The target is a TonB C-terminal domain-containing protein: MRRNRFLLVVYFCFMTTLCFGNEVVSDTLKNPKDHPNDIIFISVVDKWPEYIGGQKEMYKFISENVNQAVATKKGMVNLRFVIEKDGSIGDVEILRSLCPTCDEEAKRVIKLMPKWKPGQVNYRHVRCYYHMPIVFK

The starting nanobody, numbered sequentially rather than by an antibody scheme: QVQLQESGGGLVQPGGSLRLSCAASGFISEDSFMYWVRQAPEKGLEWVSTIYVYTNKTYYKDSVKGRFTVSRDNAKNTLYLQMNSLKPEDAAQYYCATHDFMQQQKIYRGQGTQVTVSS

Modelled complex:
């Protein structure tokens, strides 16, 4: 079943954690980073990531694509997502839930977005977090 | 408008500790992120730590994880950064910043407080 075997292994650890490295029994289960090294918070970018056409077009896209009927409550789902170096949408995370169907619909709409203009540091495109609400009326 | 004022910087020996404070005047919404960022001479602005106000979930730059702790006192509207096991490379001007999702492309940032690690 599990294929893994985990190619697996713990090795470095003399039982003290792998700090010591290791391949461990699973190379993906051991110590996921709480934040990937190369994703930049907007607190330090030179230019923010931007939906093509600006915020007006972004809100228009959202309003045209959100299915309001799935909501069992009125309110907001607050999400954070990654704008990749090529402007595509990466991982999407719910920061503040409203209702299960609201949350899934909000993620769906964010993932439908066309490519953004990526954030920049020193004139170079970076992977950058962006966060915003999706509103259910 | 939000105004932020950092304090608590100073001179410390390697291995020492400092606690930075960032007092916010004005409303910080539950959906805000608050950040600690720093800038050393001749370097760009560097992210250090983040807290999401609603959940108190915290995030750290790898090089400070385990040594620095960000926290918030809601009643005092104040963000803290406890810095332990300080190293010379931690010396910088430290800034507190906040971003509210309703304030598009607007980050409020204070004047900063200087941390110097002598050695």
């Amino acid at each position: 079943m599990r294929r893994n075997r985990f190619l697996l292994v713990v090795y470095f650890c003399f039982m003290t954690t792998l700090c010591f490295g290791n391949e461990v029994v699973s190379d993906t289960l051991k110590n996921p980073k709480d934040h990937p090294n190369d994703i930049i918070f907007i607190s330090v970018v030179d230019k923010w990531p931007e939906y093509i056409g600006g915020q007006k077009e972004m809100y228009k896209f959202i309003s045209e694509n959100v299915n309001q009927a799935v909501a069992t409550k009125k309110g907001m789902v607050n999400l954070r997502f990654v704008i990749e170096k090529d402007g595509s949408i990466g991982d999407v995370e719910i920061l503040r839930s409203l209702c299960p169907t609201c949350d899934e619909e909000a993620k769906r709409v964010i993932k439908l977005m066309p490519k953004w203009k990526p954030g920049q540091v020193n004139y170079r495109h970076v992977r950058c977090y962006y966060h915003m609400p999706i509103v259910f009326k | 408008q939000v105004q932020l004022q950092e304090s608590g910087g100073g001179l410390v020996q390697p291995g020492g500790s400092l606690r930075l404070s960032c007092a916010a005047s004005g409303f910080i919404s539950e959906d805000s992120f608050m950040y600690w960022v720093r800038q050393a001479p001749e370097k760009g602005l560097e992210w250090v730590s983040t807290i999401y106000v609603y959940t108190n979930k915290t995030y750290y730059k790898d090089s400070v994880k385990g040594r620095f702790t960000v926290s918030r006192d809601n009643a005092k509207n104040t963000l803290y950064l406890q810095m332990n096991s300080l190293k010379p490379e931690d010396a910088a001007q430290y800034y507190c910043a906040t971003h509210d999702f309703m304030q598009q492309q607007k980050i409020y940032r204070g004047q900063g407080t200087q941390v110097t690690v002598s050695s």

All structures and binding outcomes here are computed, not measured.

Q: Binder Glu30 and Tyr54 touch target Arg96, binder Phe33 meets target Leu95 and His131, and binder Phe101 covers target His131 through Pro133. What is E30D/F33H/Y54I/F101R predicted to do to binding?

A: Likely diminish it. The binder shifts, His33 loses target Leu95, and Arg101 reaches only target Met76. Giving up hydrophobic rings probably hurts, and the starting design remains the running best.

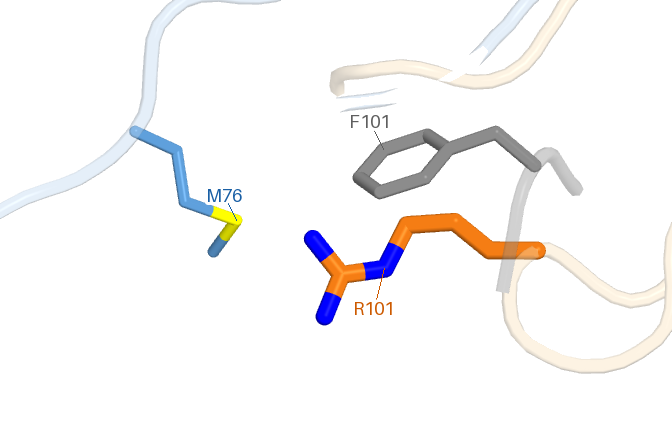
F101R near target Met76, with the old side chain gray, the new one orange and target residues blue. Each close-up shows one of several predicted models, with close polar atoms joined by dashes; only those that persist from model to model count as bonds in the text.

Q: In the binder's CDR2, Thr50 touches target Phe41, while Tyr52 rests on target Leu95 and Thr55 grazes it. Is T50L/Y52W/T55V/F101H, which also changes the CDR3 phenylalanine, expected to increase affinity?

A: No, a large decrease is expected. No reliable binding arrangement emerges, so contacts cannot explain the loss.

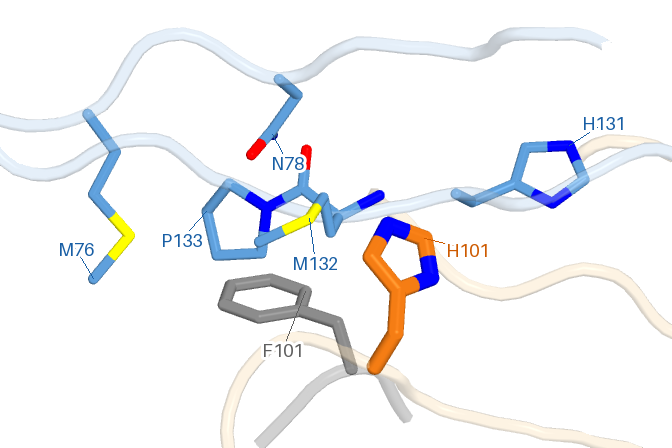
F101H, with target Met76, Asn78 and His131 through Pro133.

Q: Consider F33Y/I107G. Binder Phe33 lies against target Leu95 and His131, and binder Ile107 against target Ser43 and Trp48. Does this raise, lower or preserve predicted binding?

A: It lowers it sharply. Tyr33 hydrogen-bonds to target His131, but Gly107 makes no lasting contact, and the shifted framework leaves target Val44. Glycine probably removes a hydrophobic support.

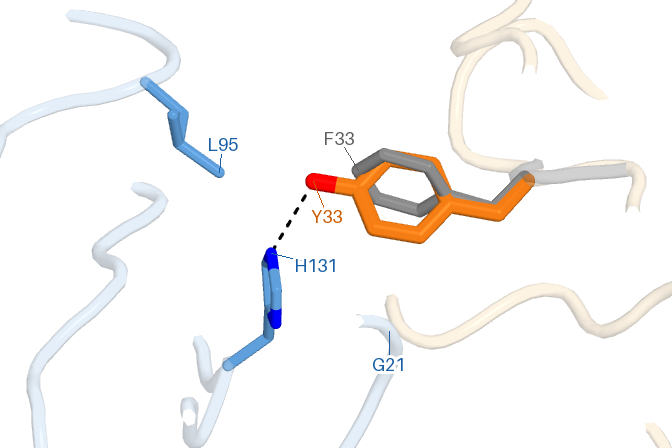
F33Y beside target Leu95 and His131, with the old binder overlaid on the new pose.

Q: Binder Tyr52 touches target Leu95, and binder Gln104 hydrogen-bonds to target Gln55. Would the Y52L/Q104Y variant lose grip?

A: Yes, its grip is predicted to loosen. Both new residues keep those partners, but Tyr104 makes no hydrogen bond. That loss, or the missing ring at binder position 52, may be responsible.

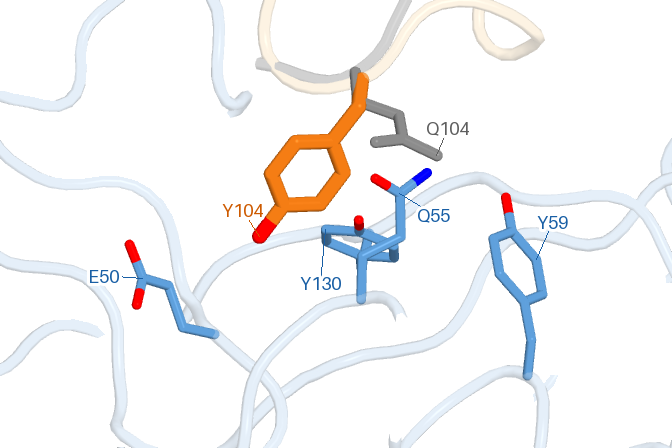
Q104Y among target Gln55, Tyr59 and Tyr130.

Q: Binder Asp31 forms a salt bridge with target Arg96, and binder Tyr59 leans on target Phe41 and Arg80. Does D31F/Y59W bind less or more avidly than the running best?

A: About equally, by prediction, so it is not kept. In a shifted pose, Phe31 finds target Met76 and Trp59 retains target Arg80. A new hydrogen bond from binder Tyr54 to target Arg96 may help offset the lost salt bridge.

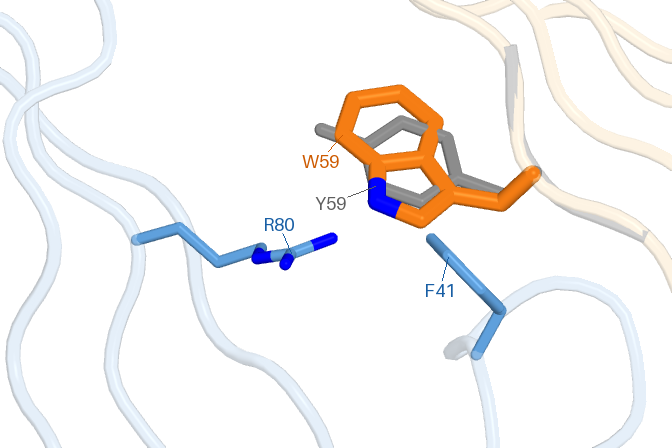
Y59W with target Phe41 and Arg80.

Q: Binder Tyr54 lies against target Arg96, and binder Ile107 against target Ser43 and Trp48. What is Y54W/I107L predicted to do to binding?

A: Likely enhance it, making this the running best. Trp54 stays on target Arg96, Leu107 touches target Ser43, and binder Tyr59 gains target His35. A broader ring may suit arginine's flat, charged group, though either replacement could supply the gain.

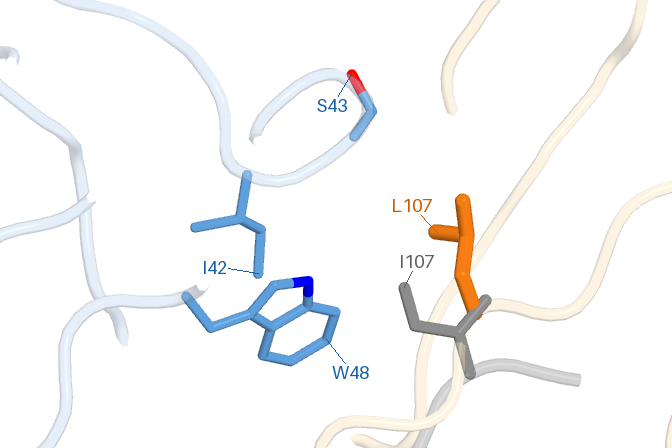
I107L beside target Ile42, Ser43 and Trp48.

Q: Binder Asp31 now meets target Asn78 and shares target Arg96 with binder Trp54. Binder Lys57 and Gln103 only brush the target. Is D31Q/W54Y/K57Y/Q103N expected to increase affinity?

A: No, a large drop is expected. Gln31 hydrogen-bonds to target Asn78 and Tyr57 reaches target Asn31, but binder positions 30 and 31 let go of target Arg96. That, with the smaller ring at 54, may explain it.

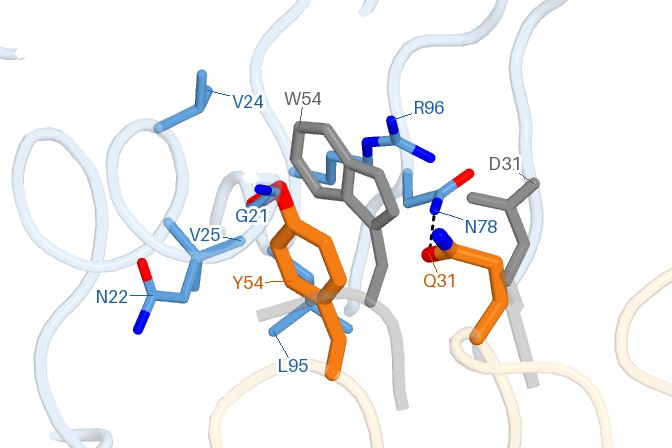
D31Q/W54Y near target Asn78, Leu95 and Arg96.

Q: Consider W54M/F101R. Binder Trp54 touches target Arg96, while binder Phe101 sits among target Met76, Asn78, His131 and Pro133. Does predicted binding rise, fall or hold?

A: It falls steeply. Met54 still touches target Arg96, but Arg101 finds no stable partner and binder Asp31 loses its salt bridge. A charge probably fits poorly in the phenylalanine's largely nonpolar site.

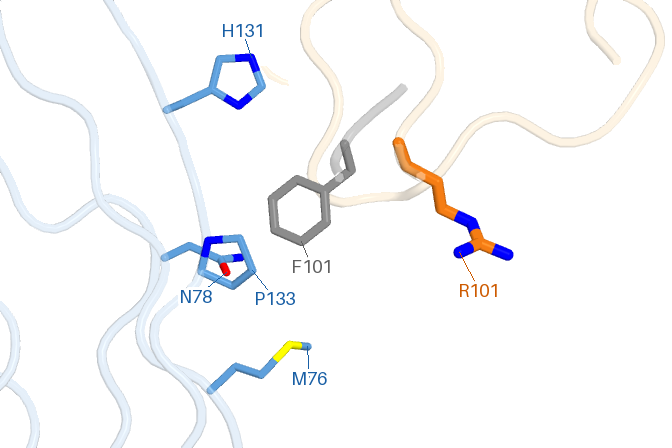
F101R with target Met76, Asn78, His131 and Pro133.

Q: In the binder's CDR1, Asp31 pairs with target Arg96, and Tyr35 rests on target Phe41 and Ser43. Would D31N/Y35R lose grip?

A: Yes, a much looser grip is predicted. The complex is too uncertain to read contacts from, though burying arginine beside target Phe41 could be costly.

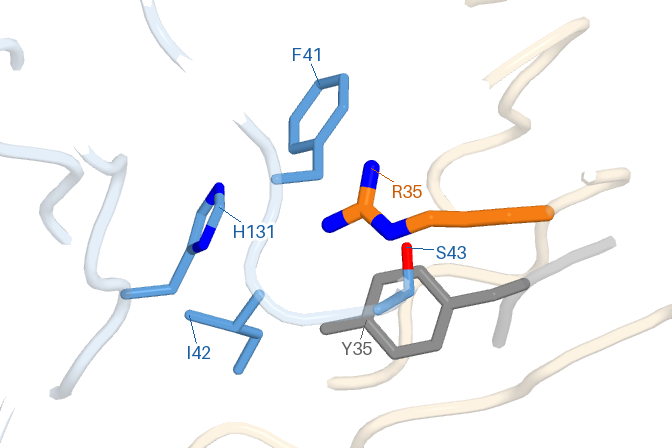
Y35R with target Phe41, Ile42 and Ser43.

Q: Binder Phe33 contacts target Leu95 and His131, and binder Thr50 contacts target Phe41. Does F33Y/T50V bind less or more avidly than the running best?

A: More avidly, by prediction, and both replacements stay. Tyr33 hydrogen-bonds to target Arg80 and His131 and joins Val50 against target Phe41. The added hydroxyl and the greasier valine could each help, which suggests that glycine was the trouble in F33Y/I107G.

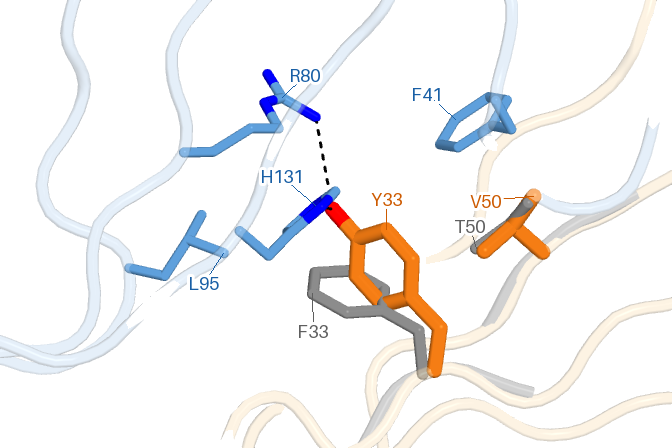
F33Y/T50V among target Phe41, Arg80, Leu95 and His131.

Q: Binder Tyr59 now only skims target His35, Phe41 and Arg80, and binder His99 touches target Ile42. Binder Thr55 and Asp100 have no regular partners. What is T55S/Y59E/H99M/D100N predicted to do to binding?

A: Likely enhance it, and this becomes the running best. Glu59 forms a salt bridge with target Arg80, while Met99 spans target Ile42 and Trp48. As the pose shifts, binder Tyr52 takes over Tyr33's hydrogen bonds. Charge pairing and hydrophobic fit are plausible causes, though neither is isolated.

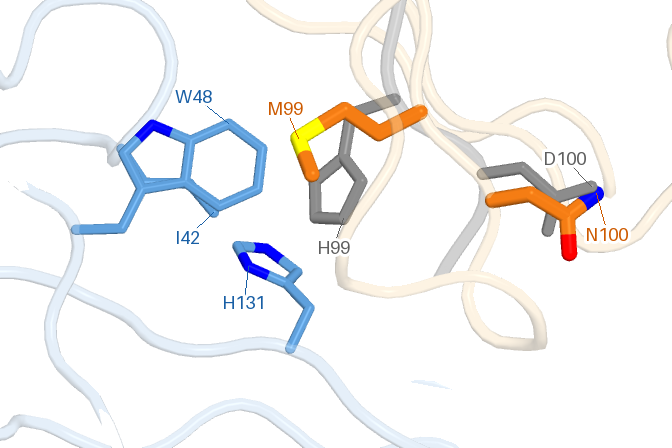
H99M/D100N with target Ile42, Trp48 and His131.

Q: In the binder's CDR3, Met99 and Leu107 touch target Trp48, Gln105 meets target Gln55, and Phe101 nestles among target Asn78, Leu95, His131 and Met132. Is M99R/F101S/Q105Y/L107Q expected to increase affinity?

A: No, a large decrease is expected. Arg99 and Tyr105 reach target Trp48, but Ser101 offers only a hydrogen bond to target Asn78, and Gln107 hardly engages. Lost hydrophobic contact is the likely cost.

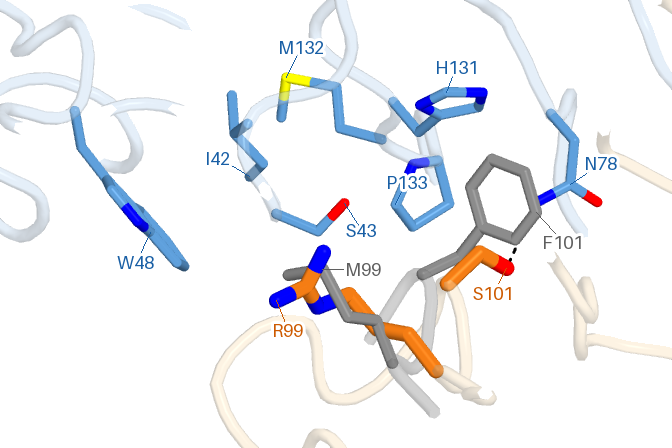
M99R/F101S with target Ile42, Trp48, Asn78 and His131.

Q: Consider E59D/F101Q. Binder Glu59 pairs with target Arg80, and binder Phe101 fills the patch around target His131. Does this raise, lower or preserve predicted binding?

A: It lowers it greatly. In a shifted pose, Asp59 keeps the salt bridge, while Gln101 hydrogen-bonds to target Asn78 and touches target Pro133. Those contacts seem a poor substitute for the ring's.

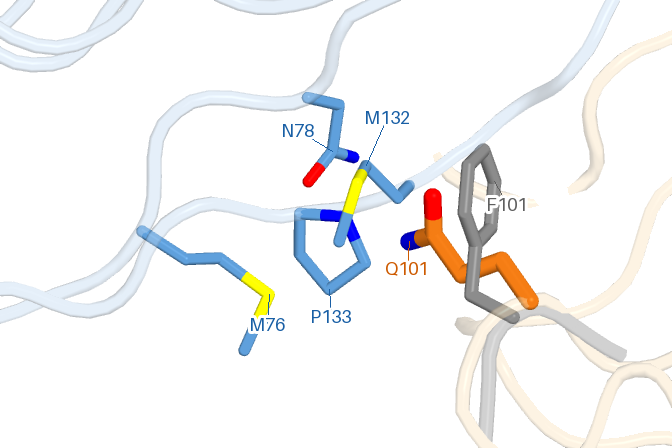
F101Q near target Met76, Asn78, Met132 and Pro133.

Q: Binder Glu30 forms a salt bridge with target Arg96, and binder Gln105 touches target Gln55. Would E30F/Q105H lose grip?

A: Yes, its modelled grip loosens. Phe30 lies against target Arg96 without balancing its charge, and His105 merely brushes target Trp48 and Gln55. The lost salt bridge plausibly contributes.

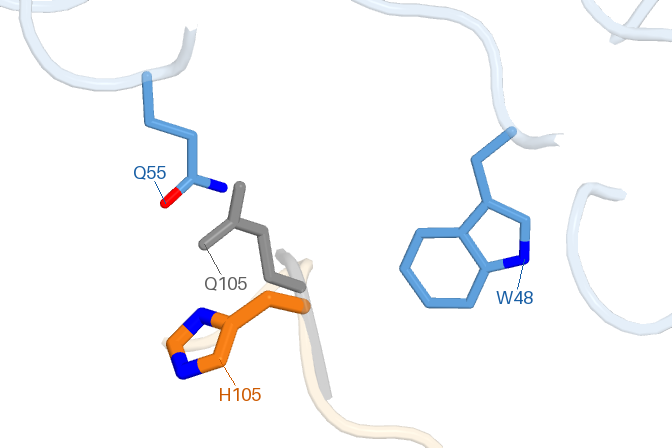
Q105H beside target Trp48 and Gln55.

Q: Binder Tyr33 rests on target His131, and binder Tyr35 on target Phe41 and Ser43. Does Y33D/Y35H bind less or more avidly than the running best?

A: Far less avidly, by prediction. Asp33 and His35 hydrogen-bond to target His131 and Ser43 respectively, but the binder moves and its Asp31 loses the salt bridge to target Arg96. The larger rings may help seat CDR1.

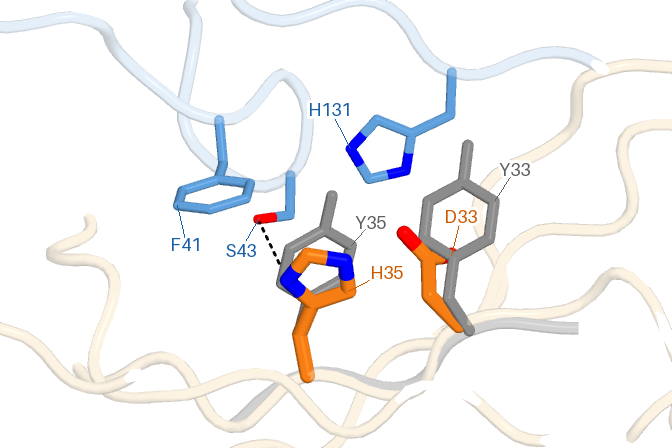
Y33D/Y35H with target Phe41, Ser43 and His131.

Q: Binder Asp31 and Glu59 pair with target Arg96 and Arg80, binder Tyr33 touches target His131, and binder Leu107 meets target Ser43 and Trp48. What is D31Y/Y33S/E59K/L107P predicted to do to binding?

A: Likely diminish it severely. The pose shifts, and although Pro107 keeps its neighbors, Tyr31 moves to target Met76 and Ser33 disengages. Lys59 puts a positive charge near target Arg80, probably adding repulsion to the loss of salt bridges.

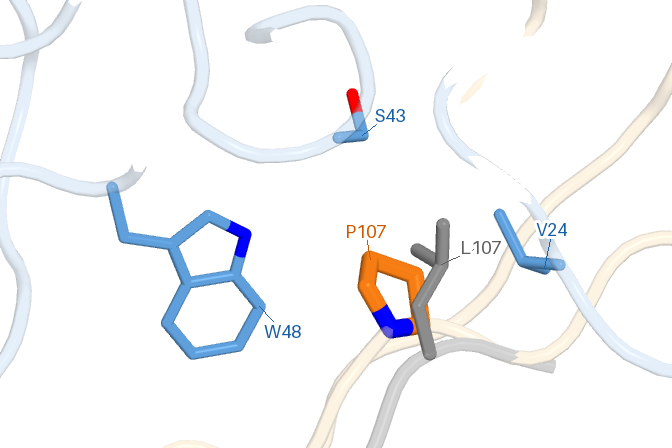
L107P near target Ser43 and Trp48.

Q: Binder Tyr35 covers target Phe41 and Ser43. Binder Gln104 hydrogen-bonds to target Gln55 and Tyr59 and touches target Tyr130 and Met132. Is Y35T/Q104L expected to increase affinity?

A: No, a decrease is expected. Thr35 and Leu104 only graze target Ser43 and Gln55 respectively. Threonine is probably too short, and leucine's side chain cannot hydrogen-bond.

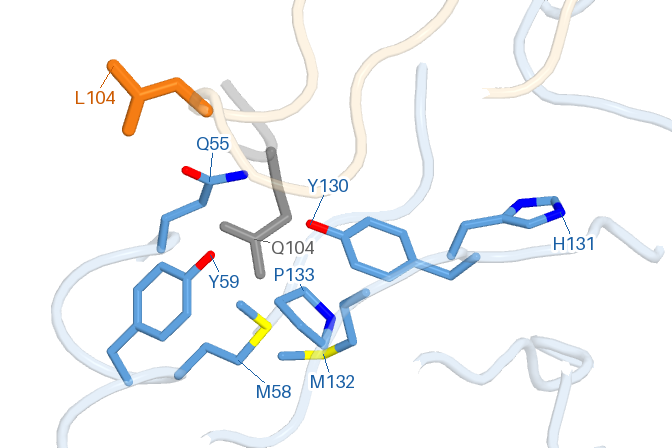
Q104L among target Gln55, Tyr59, Tyr130 and Met132.

Q: Consider W54Y/E59Y/M99H/F101Y. Binder Trp54 and Glu59 engage target Arg96 and Arg80, binder Met99 spans target Ile42 and Trp48, and binder Phe101 sits by target His131. Does predicted binding rise, fall or hold?

A: It falls sharply. In a shifted pose, binder Tyr59 cannot form the salt bridge, His99 loses target Trp48, and Tyr101 keeps only target Leu95 and His131. Undoing earlier replacements may matter as much as the new hydroxyl at 101.

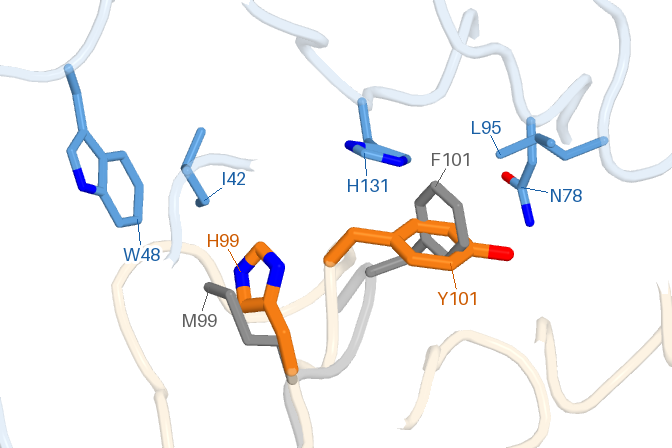
M99H/F101Y with target Ile42, Trp48, Leu95 and His131.

The best design overall carries F33Y/T50V/Y54W/T55S/Y59E/H99M/D100N/I107L and is predicted to bind far better than the start, with a confidently modelled interface.

Its sequence: QVQLQESGGGLVQPGGSLRLSCAASGFISEDSYMYWVRQAPEKGLEWVSVIYVWSNKTEYKDSVKGRFTVSRDNAKNTLYLQMNSLKPEDAAQYYCATMNFMQQQKLYRGQGTQVTVSS

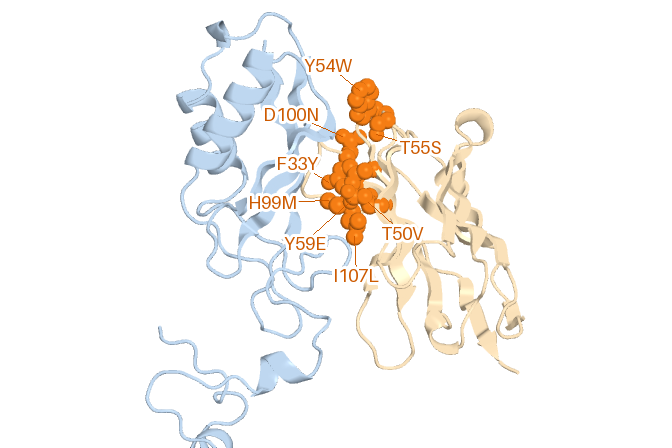
The final complex, with the target pale blue, the binder pale orange and changed side chains as orange spheres.

The predictions favor acidic binder residues facing the target's arginines: Glu30 and Asp31 at target Arg96, and Glu59 at target Arg80. They also favor aromatic neighbors, with binder Trp54 against target Arg96 and binder Tyr33 and Tyr52 around target His131.

Elsewhere they favor mostly hydrophobic cover. Binder Tyr35, Trp47 and Val50 surround target Phe41, the unchanged framework holds target Val44, and binder Met99 and Leu107 flank target Trp48. Binder Phe101 sits by target Leu95, His131 and Met132, and every trial replacing it fares worse, although always alongside other replacements. Binder position 104 appears to want a polar amide that can hydrogen-bond to target Gln55 and Tyr59.

Because replacements come in groups, the cautions are inferences too. The predictions argue against positive charge at binder positions 35, 59 and 101, small side chains at 33, 35 and 107, and trading a well-seated ring for a hydrogen bond.